Scientist: The target is a HIT family protein from Pseudalkalibacillus: MEKCVICEKHNQNLNSDMKIYEDDYSNIFHGPLTSGILGYLYIEPKRHVENYYEFSDQEVVEINSLVKKVTKMLTELLEVDRIYTVIISEAVRHQHFHLIPRTYEMELKGLDLIEQATQQKSIKPLDKLSVDKLIESLVNKLNT

The starting design is a 65-residue minibinder: QKSYRELFGSEFIYSQYRQAENYMKNNKIEYTLEGYAEVGALAFGIDVDKMRKEFKPIYDYKQKQ

Predicted starting complex, target first:
């Protein structure tokens, strides 16, 4: 049996304090506070797929429609210039999306900001109350 | 040789441990059990005593290497 962090997280309902949304195809979580990036989200497909071309056509439609919707919501809730949408899936082979907001105020851009997010290189962790407030806002928007 | 994941039966907890370790490396925090517990609690919004309890088996195993 394959051992996977994301499968375990989904099957055992782990990390629930950071959970934002679930449908038949995906779960959404806020990333760790140590990334220092408010609105850094994981969109995690439920099926264990290690390569993008292995998704069914229906999965591609549903998952990417969700990515589109969520990036729009993040842009509306935060002062964002752009949102990086990144798939790497090297250490955790289960395909997953990183949504990384780059705000107008941030000095880091591009690959440097992606590294801050994915490697938790921030010296200033997020405030938990700010994260909880954003999660509440996203939950409300995704359920209406 | 078996991975820590195979030894402890939780891919998720081991992933959290490695993420805490990476933050500690990046911020030059000493690799003590308390350091791991405090960083993990901060990173994941988890009670520090709970985090220490979950990380201790991994920490102790790595000390024996």
């Amino acid at each position: 049996m394959e051992k996977c962090v994301i499968c375990e997280k989904h099957n055992q309902n782990l990390n629930s304090d950071m959970k934002i949304y679930e449908d038949d195809y995906s779960n959404i979580f806020h990333g760790p506070l140590t990334s220092g990036i408010l609105g850094y989200l994981y969109i995690e497909p439920k099926r264990h797929v290690e390569n993008y071309y292995e998704f069914s056509d229906q999965e591609v439609v549903e998952i990417n429609s969700l990515v589109k919707k969520v990036t729009k919501m993040l842009t509306e809730l935060l002062e964002v210039d752009r949102i990086y949408t990144v798939i790497i899936s090297e250490a955790v082979r289960h395909q997953h999306f990183h949504l990384i907001p780059r705000t107008y105020e941030m000095e880091l851009k591009g690959l440097d900001l992606i590294e801050q997010a994915t490697q938790q290189k921030s010296i200033k962790p997020l405030d938990k109350l700010s994260v909880d407030k954003l999660i509440e806002s996203l939950v409300n928007k995704l359920n209406t | 040789q078996k991975s820590y994941r195979e030894l402890f039966g939780s891919e998720f907890i081991y992933s959290q441990y490695r993420q805490a370790e990476n933050y500690m490396k990046n911020n030059k925090i000493e690799y003590t059990l308390e350091g791991y517990a405090e960083v993990g609690a901060l990173a994941f919004g988890i009670d520090v005593d709970k985090m220490r309890k979950e990380f201790k088996p991994i920490y102790d195993y790595k000390q024996k290497q």

Where does it sit?

Colleague: Its second helix runs from the target's V5, E8 and K9 across to Q119, Q120 and K121, while its third meets the target's P32, L33 and T34. Every structure and change in binding here is computed, not measured. Substitutions are always in the binder, and each round is compared with the parent, the best design so far.

Scientist: The first round is A43S. In the third helix, A43 rests on target T34 and makes a backbone-to-backbone hydrogen bond with target L33.

Colleague: It is inferior by the score. Serine keeps both contacts and adds a hydrogen bond to T34, but binder Y23 leaves target Q120 and binder N26 loses its bond to target Q119. Accommodating the hydroxyl may shift the neighbouring helix.

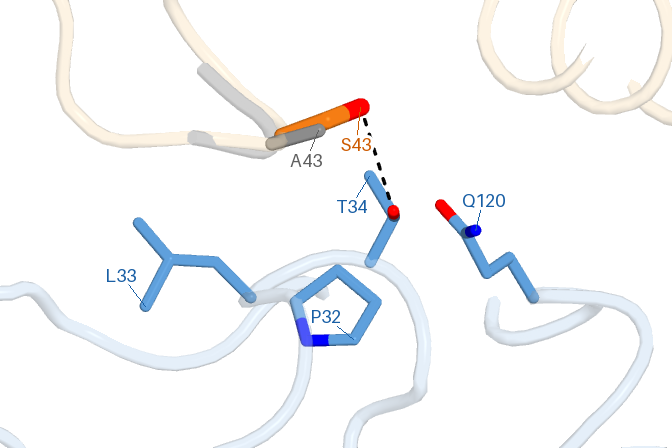
A43S near target L33 and T34, with the old side chain gray, the new one orange and target residues blue. The close-ups each come from a single predicted structure, whose polar contacts are dashed; the text counts only contacts that most of the models share.

Scientist: What about F12N/A43L? F12, in the second helix, lies against target E8, K9, L14 and N15, and has a backbone hydrogen bond to E8.

Colleague: That pair is far inferior, with no reliable binding pose. Asparagine gives up a large nonpolar surface and leucine may crowd the backbone contact, so either could be responsible.

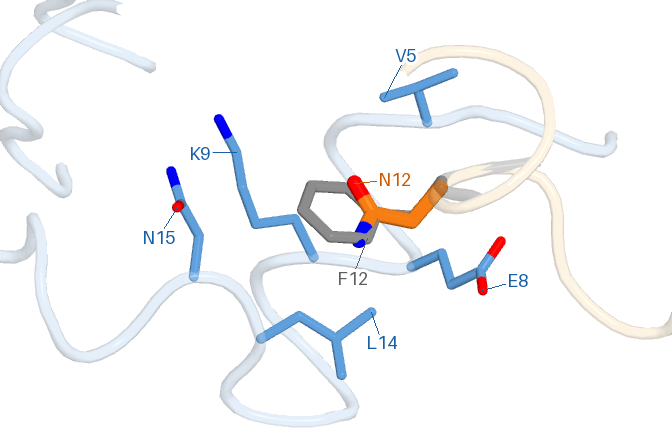
F12N overlaid on the parent's pose, near target E8, K9 and L14.

Scientist: And F12L alone, replacing that same ring?

Colleague: The score rates it superior, and it becomes the parent. L12 keeps the backbone bond and packs against target E8, K9 and Q12. Binder I46 and K50 now reach target L14, though N26 loses its bond to target Q119 and L42 slips off target T34. The smaller hydrophobic side chain probably leaves L14 room to settle against the binder.

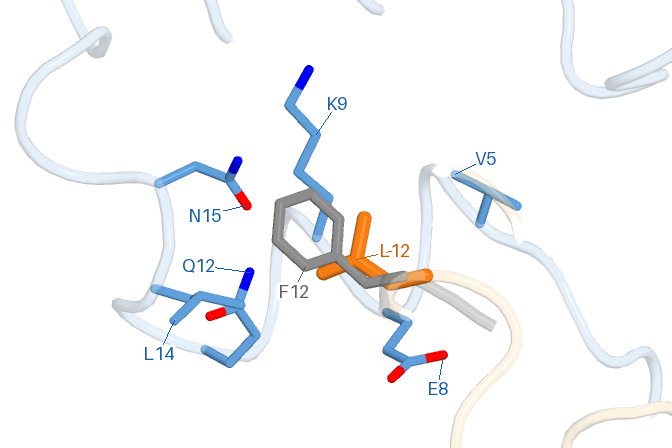
F12L among target E8, K9, Q12 and L14.

Scientist: Next is Q19L/N26K, both in the second helix. Q19 hydrogen-bonds to target Q120, and N26 touches target K121.

Colleague: It comes out far inferior, and the binder cannot be placed with confidence. Leucine cannot make the side-chain hydrogen bond, and lysine brings a positive charge toward K121. Either might matter.

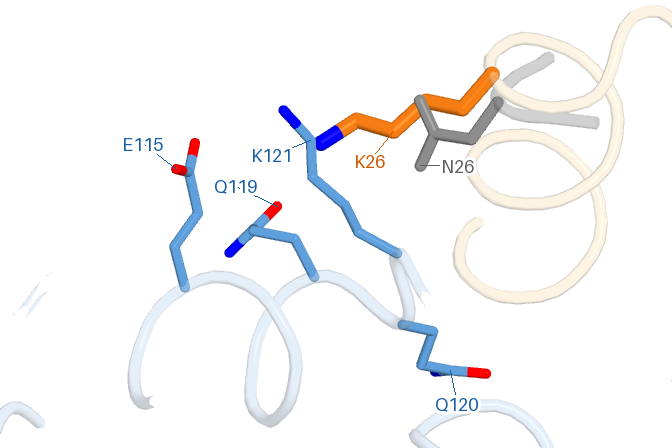
N26K overlaid on the parent's pose, near target Q119, Q120 and K121.

Scientist: How does L12E/Q19A fare? It changes the leucine on target E8, K9 and Q12, and the glutamine bonded to target Q120.

Colleague: Far inferior by the score, with no dependable pose. Glutamate could be repelled by E8, while alanine is probably too short to reach Q120.

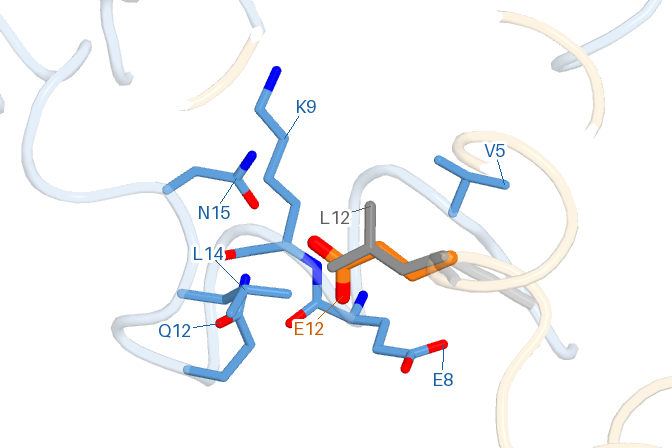
L12E overlaid on the parent's pose, near target E8, K9 and Q12.

Scientist: L12R/F44A changes that leucine again, along with F44, which sits in the third helix against target P32.

Colleague: Again the result is far inferior and the placement uncertain. Arginine puts a positive charge near target K9, and alanine removes the ring covering P32. Losing two hydrophobic side chains is a plausible cause.

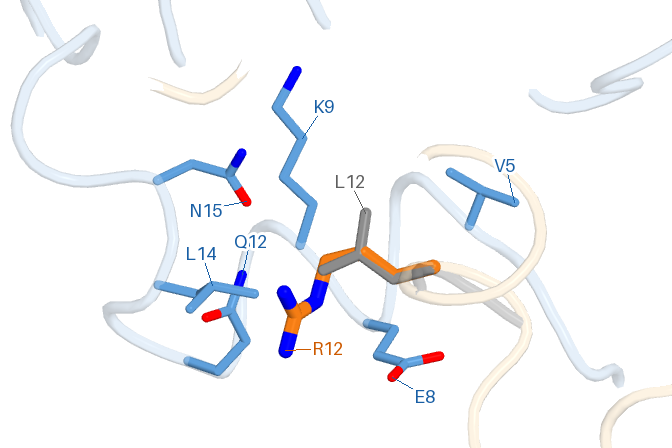
L12R overlaid on the parent's pose, near target E8, K9 and Q12.

Scientist: Then N27D/F44H? N27, in the second helix, hydrogen-bonds to the backbone of target S122, and F44 has its P32 contact.

Colleague: The score puts it far below the parent. D27 holds no lasting contact, and H44 only grazes target N15, M18 and P32. Binder Y23 takes over the S122 bond, and L12 slides from target E8, K9 and Q12 onto L14. Aspartate cannot donate a hydrogen bond and histidine is more polar than phenylalanine, so both may contribute.

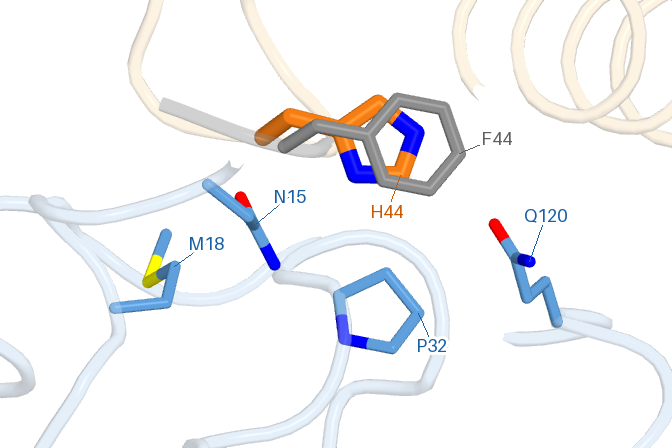
F44H beside target N15, M18 and P32.

Scientist: What does A43L do by itself, where alanine meets target L33 and T34?

Colleague: It is far inferior, without a trustworthy pose. Leucine alone is therefore enough to upset this interface, probably because two backbones close enough to hydrogen-bond leave little room for it.

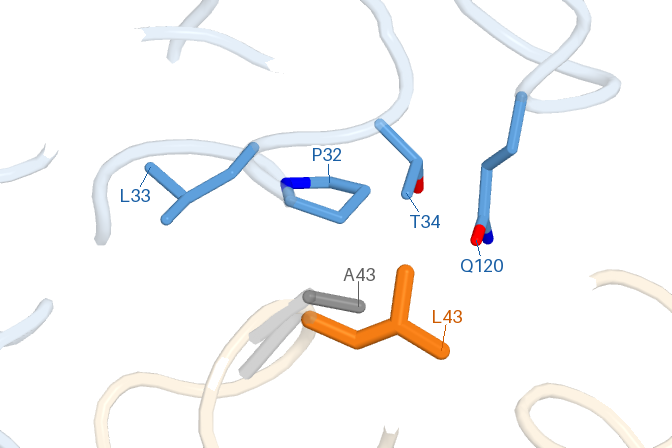
A43L beside target P32, L33 and T34.

Scientist: Now Y23L/L42V. Y23 lies on target T34 and Q120, and L42, in the third helix, on target P125.

Colleague: This round is far inferior too, and no convincing complex emerges. Both side chains shrink, and leucine may fail to span two target segments as tyrosine does, but their effects cannot be separated.

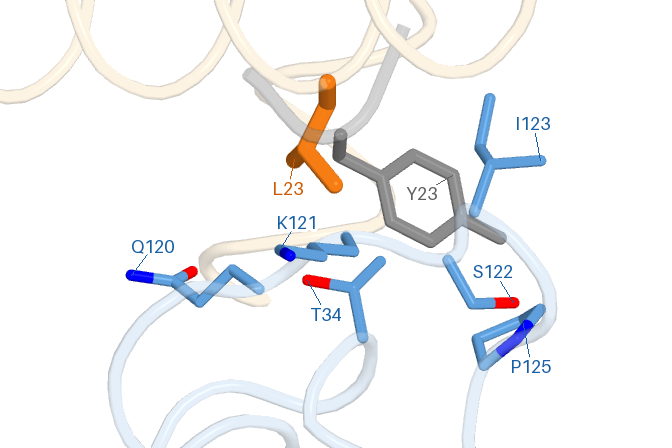
Y23L near target T34, Q120 and I123.

Scientist: And N22Y? That second-helix asparagine hydrogen-bonds to the backbone of target Q119.

Colleague: By the score, far inferior. Tyrosine just brushes Q119. Further off, binder L12 loses target Q12, and I46 and K50 lose target L14. The ring apparently cannot replace the compact amide without disturbing the wider fit.

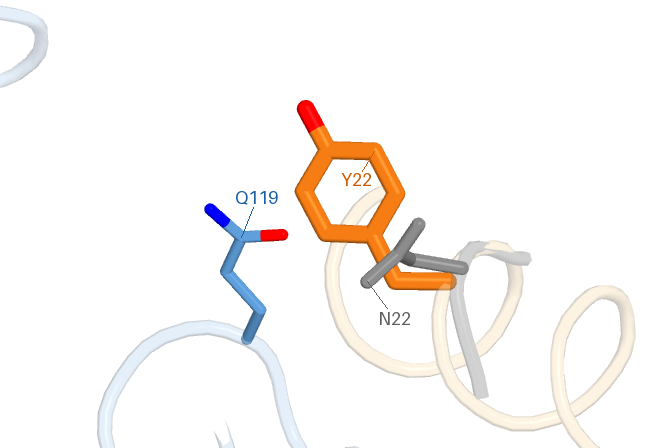
N22Y beside target Q119.

Scientist: What of E11D/L42M? E11, early in the second helix, touches target K3 and has a backbone hydrogen bond to target E8. L42 contacts target P125.

Colleague: The pair proves far inferior. D11 keeps the backbone bond but trades K3 for target V5, and its charge sits close to E8. M42 spreads over target L33, T34 and P125, while Y23 loses target Q120. Repulsion between the acids is plausible, though methionine could share the blame.

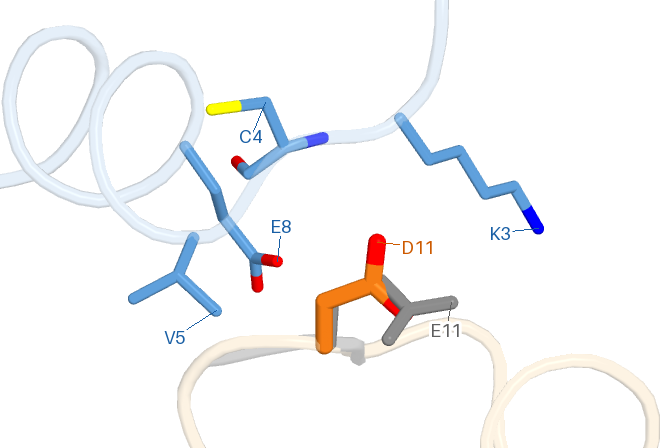
E11D near target K3, V5 and E8.

Scientist: How about F44L, replacing the ring on target P32?

Colleague: It is about level by the score, so the parent stays. L44 packs against target L14 instead. Binder L12 also gains L14 and L42 gains target T34, but I46 and K50 let go of L14. The hydrophobic contacts seem to be redistributed with no net benefit.

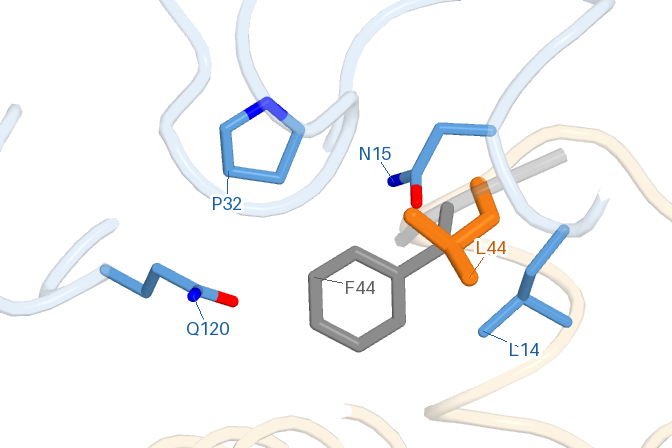
F44L near target L14 and P32.

Scientist: Next, S3Y/A43I. S3, in a loop at the binder's start, only skims target K3, and A43 sits against target L33 and T34.

Colleague: That is far inferior, with no settled pose. Isoleucine probably crowds the backbone contact as leucine seems to, although an effect of the tyrosine cannot be excluded.

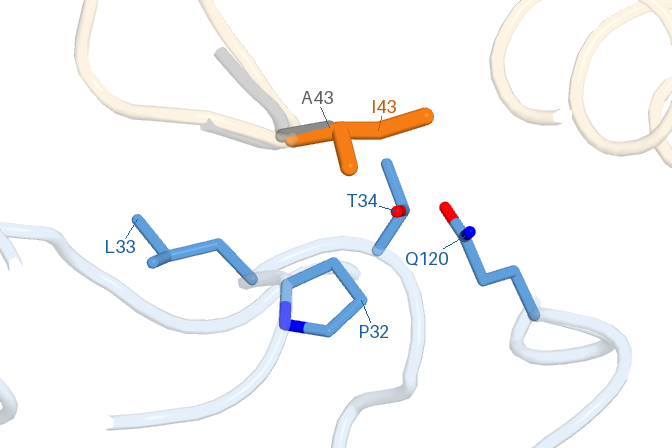
A43I overlaid on the parent's pose, near target L33 and T34.

Scientist: What happens with R5H/E54L? R5, in the first helix, touches target K3 and forms a salt bridge with target E8. E54, in the fourth, has no persistent target contact.

Colleague: This one is superior by the score, and both substitutions carry forward. H5 gives up the salt bridge, stays on K3 and hydrogen-bonds to the backbone of target E2. L54 packs against target L14, and binder N26 gains bonds to the backbones of target Q119 and Q120. Extra hydrophobic cover for L14 may help, as may the new hydrogen bonds, but neither substitution is tested alone.

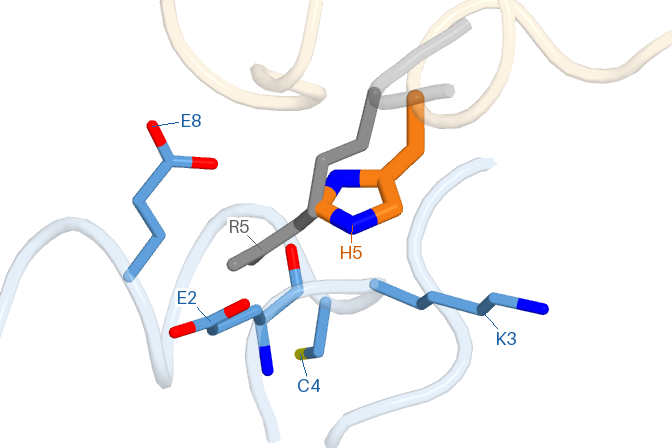
R5H near target E2, K3 and E8.

Scientist: And F44Y, adding a hydroxyl to the ring against target P32?

Colleague: The score makes it far inferior. Y44 keeps P32 and hydrogen-bonds to target Q120. Yet binder L12 moves from target E8 and K9 to V5 and L14, S15 loses target V5, and S3 settles on target K3. Satisfying the hydroxyl may pull the second helix out of position.

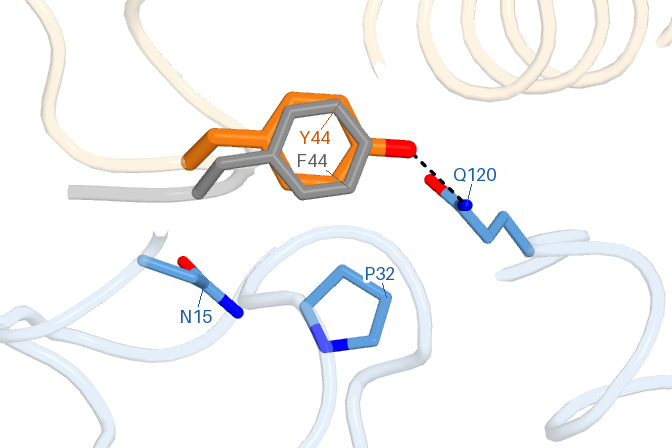
F44Y near target N15, P32 and Q120.

Scientist: Then Q19T/L42T? Q19 both hydrogen-bonds to and packs against target Q120, and L42 rests on target P125.

Colleague: Superior by the score, giving a new parent. T19 loses the hydrogen bond but packs against both target P32 and Q120, and T42 keeps P125. Binder N22 gains contact with Q120 and Y23 bonds to the backbone of target I123, while N27 loses its packing on I123. Shorter side chains may let the surfaces nestle closer, though the credit belongs to the pair.

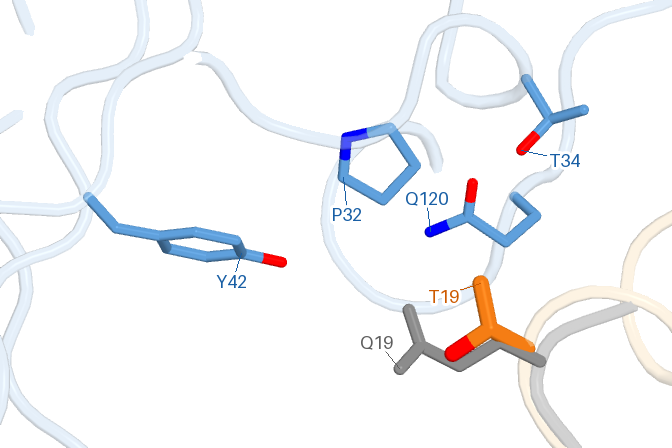
Q19T near target P32, T34 and Q120.

Scientist: What about F44H/L54V, changing the contacts with target P32 and L14, respectively?

Colleague: It falls far below the parent, and its pose is unreliable. Histidine is less hydrophobic and valine has less reach, so either contact could suffer.

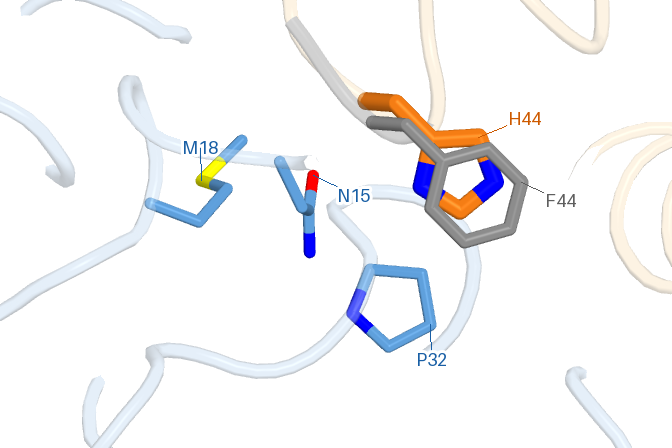
F44H near target N15, M18 and P32.

Scientist: And Y23E/F44I? Y23 lies on target T34 and Q120 and bonds to the backbone of target I123, while F44 still covers target P32.

Colleague: Far inferior, again without a credible pose. Glutamate replaces a broad ring with a charge. Since leucine is tolerated at 44, I suspect Y23E more, but isoleucine branches closer to the backbone and may also fit poorly.

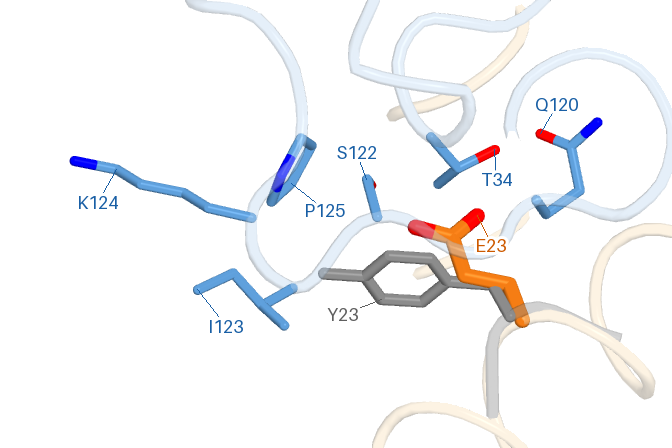
Y23E overlaid on the parent's pose, near target T34, Q120 and I123.

Scientist: How does N22D do? The asparagine currently packs against target Q120.

Colleague: It is far inferior by the score, with no confident placement. Aspartate is nearly the same size, so the likely trouble is its charge, or the missing hydrogen-bond donor, near the target's backbone carbonyls.

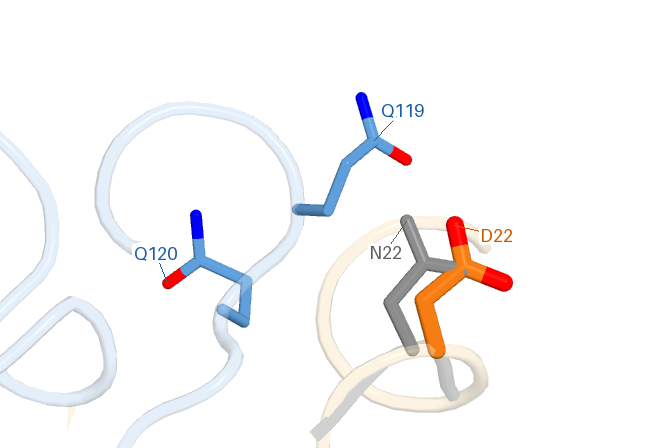
N22D overlaid on the parent's pose, near target Q119 and Q120.

Scientist: Which design is best overall?

Colleague: The one carrying R5H/F12L/Q19T/L42T/E54L, which is far superior to the start by the score and has a confidently predicted interface: QKSYHELFGSELIYSQYRTAENYMKNNKIEYTLEGYAEVGATAFGIDVDKMRKLFKPIYDYKQKQ

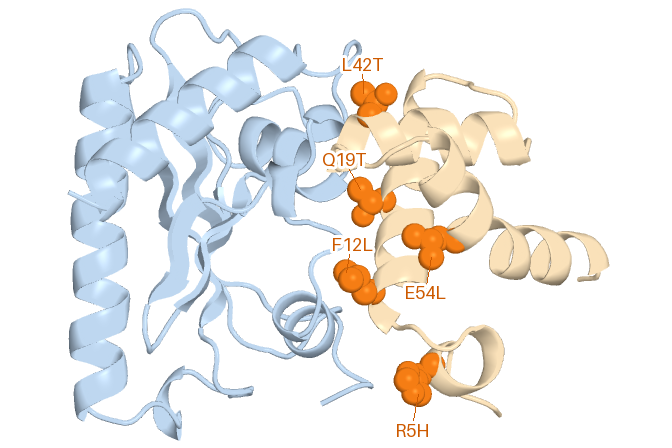
The final complex, with the target pale blue, the binder pale orange and side chains differing from the start as orange spheres.

Scientist: So what does this target want from a binder?

Colleague: The predictions favor leucine at binder position 12, against target E8, K9 and Q12, and keeping E11 beside it. Target L14 is covered by binder I46, K50 and L54. Position 43 does best as alanine, beside the backbone bond to target L33. Position 44 suits phenylalanine or leucine.

Along the target's Q119 to I123 stretch, the models favor neutral side chains that pack and hydrogen-bond: binder N22, Y23, N26 and N27. The evidence is clearest for N22, since the others change only in pairs. H5 with L54, and T19 with T42, are likewise supported as pairs.

The predictions argue against bulk or a hydroxyl at 43, tyrosine at 44, and a large ring or an acid at 22. Polar or charged residues at 12 also look unfavorable, though they appear only alongside other substitutions. An added hydrogen bond is no guarantee: A43S and F44Y each gain one while the modelled fit elsewhere deteriorates.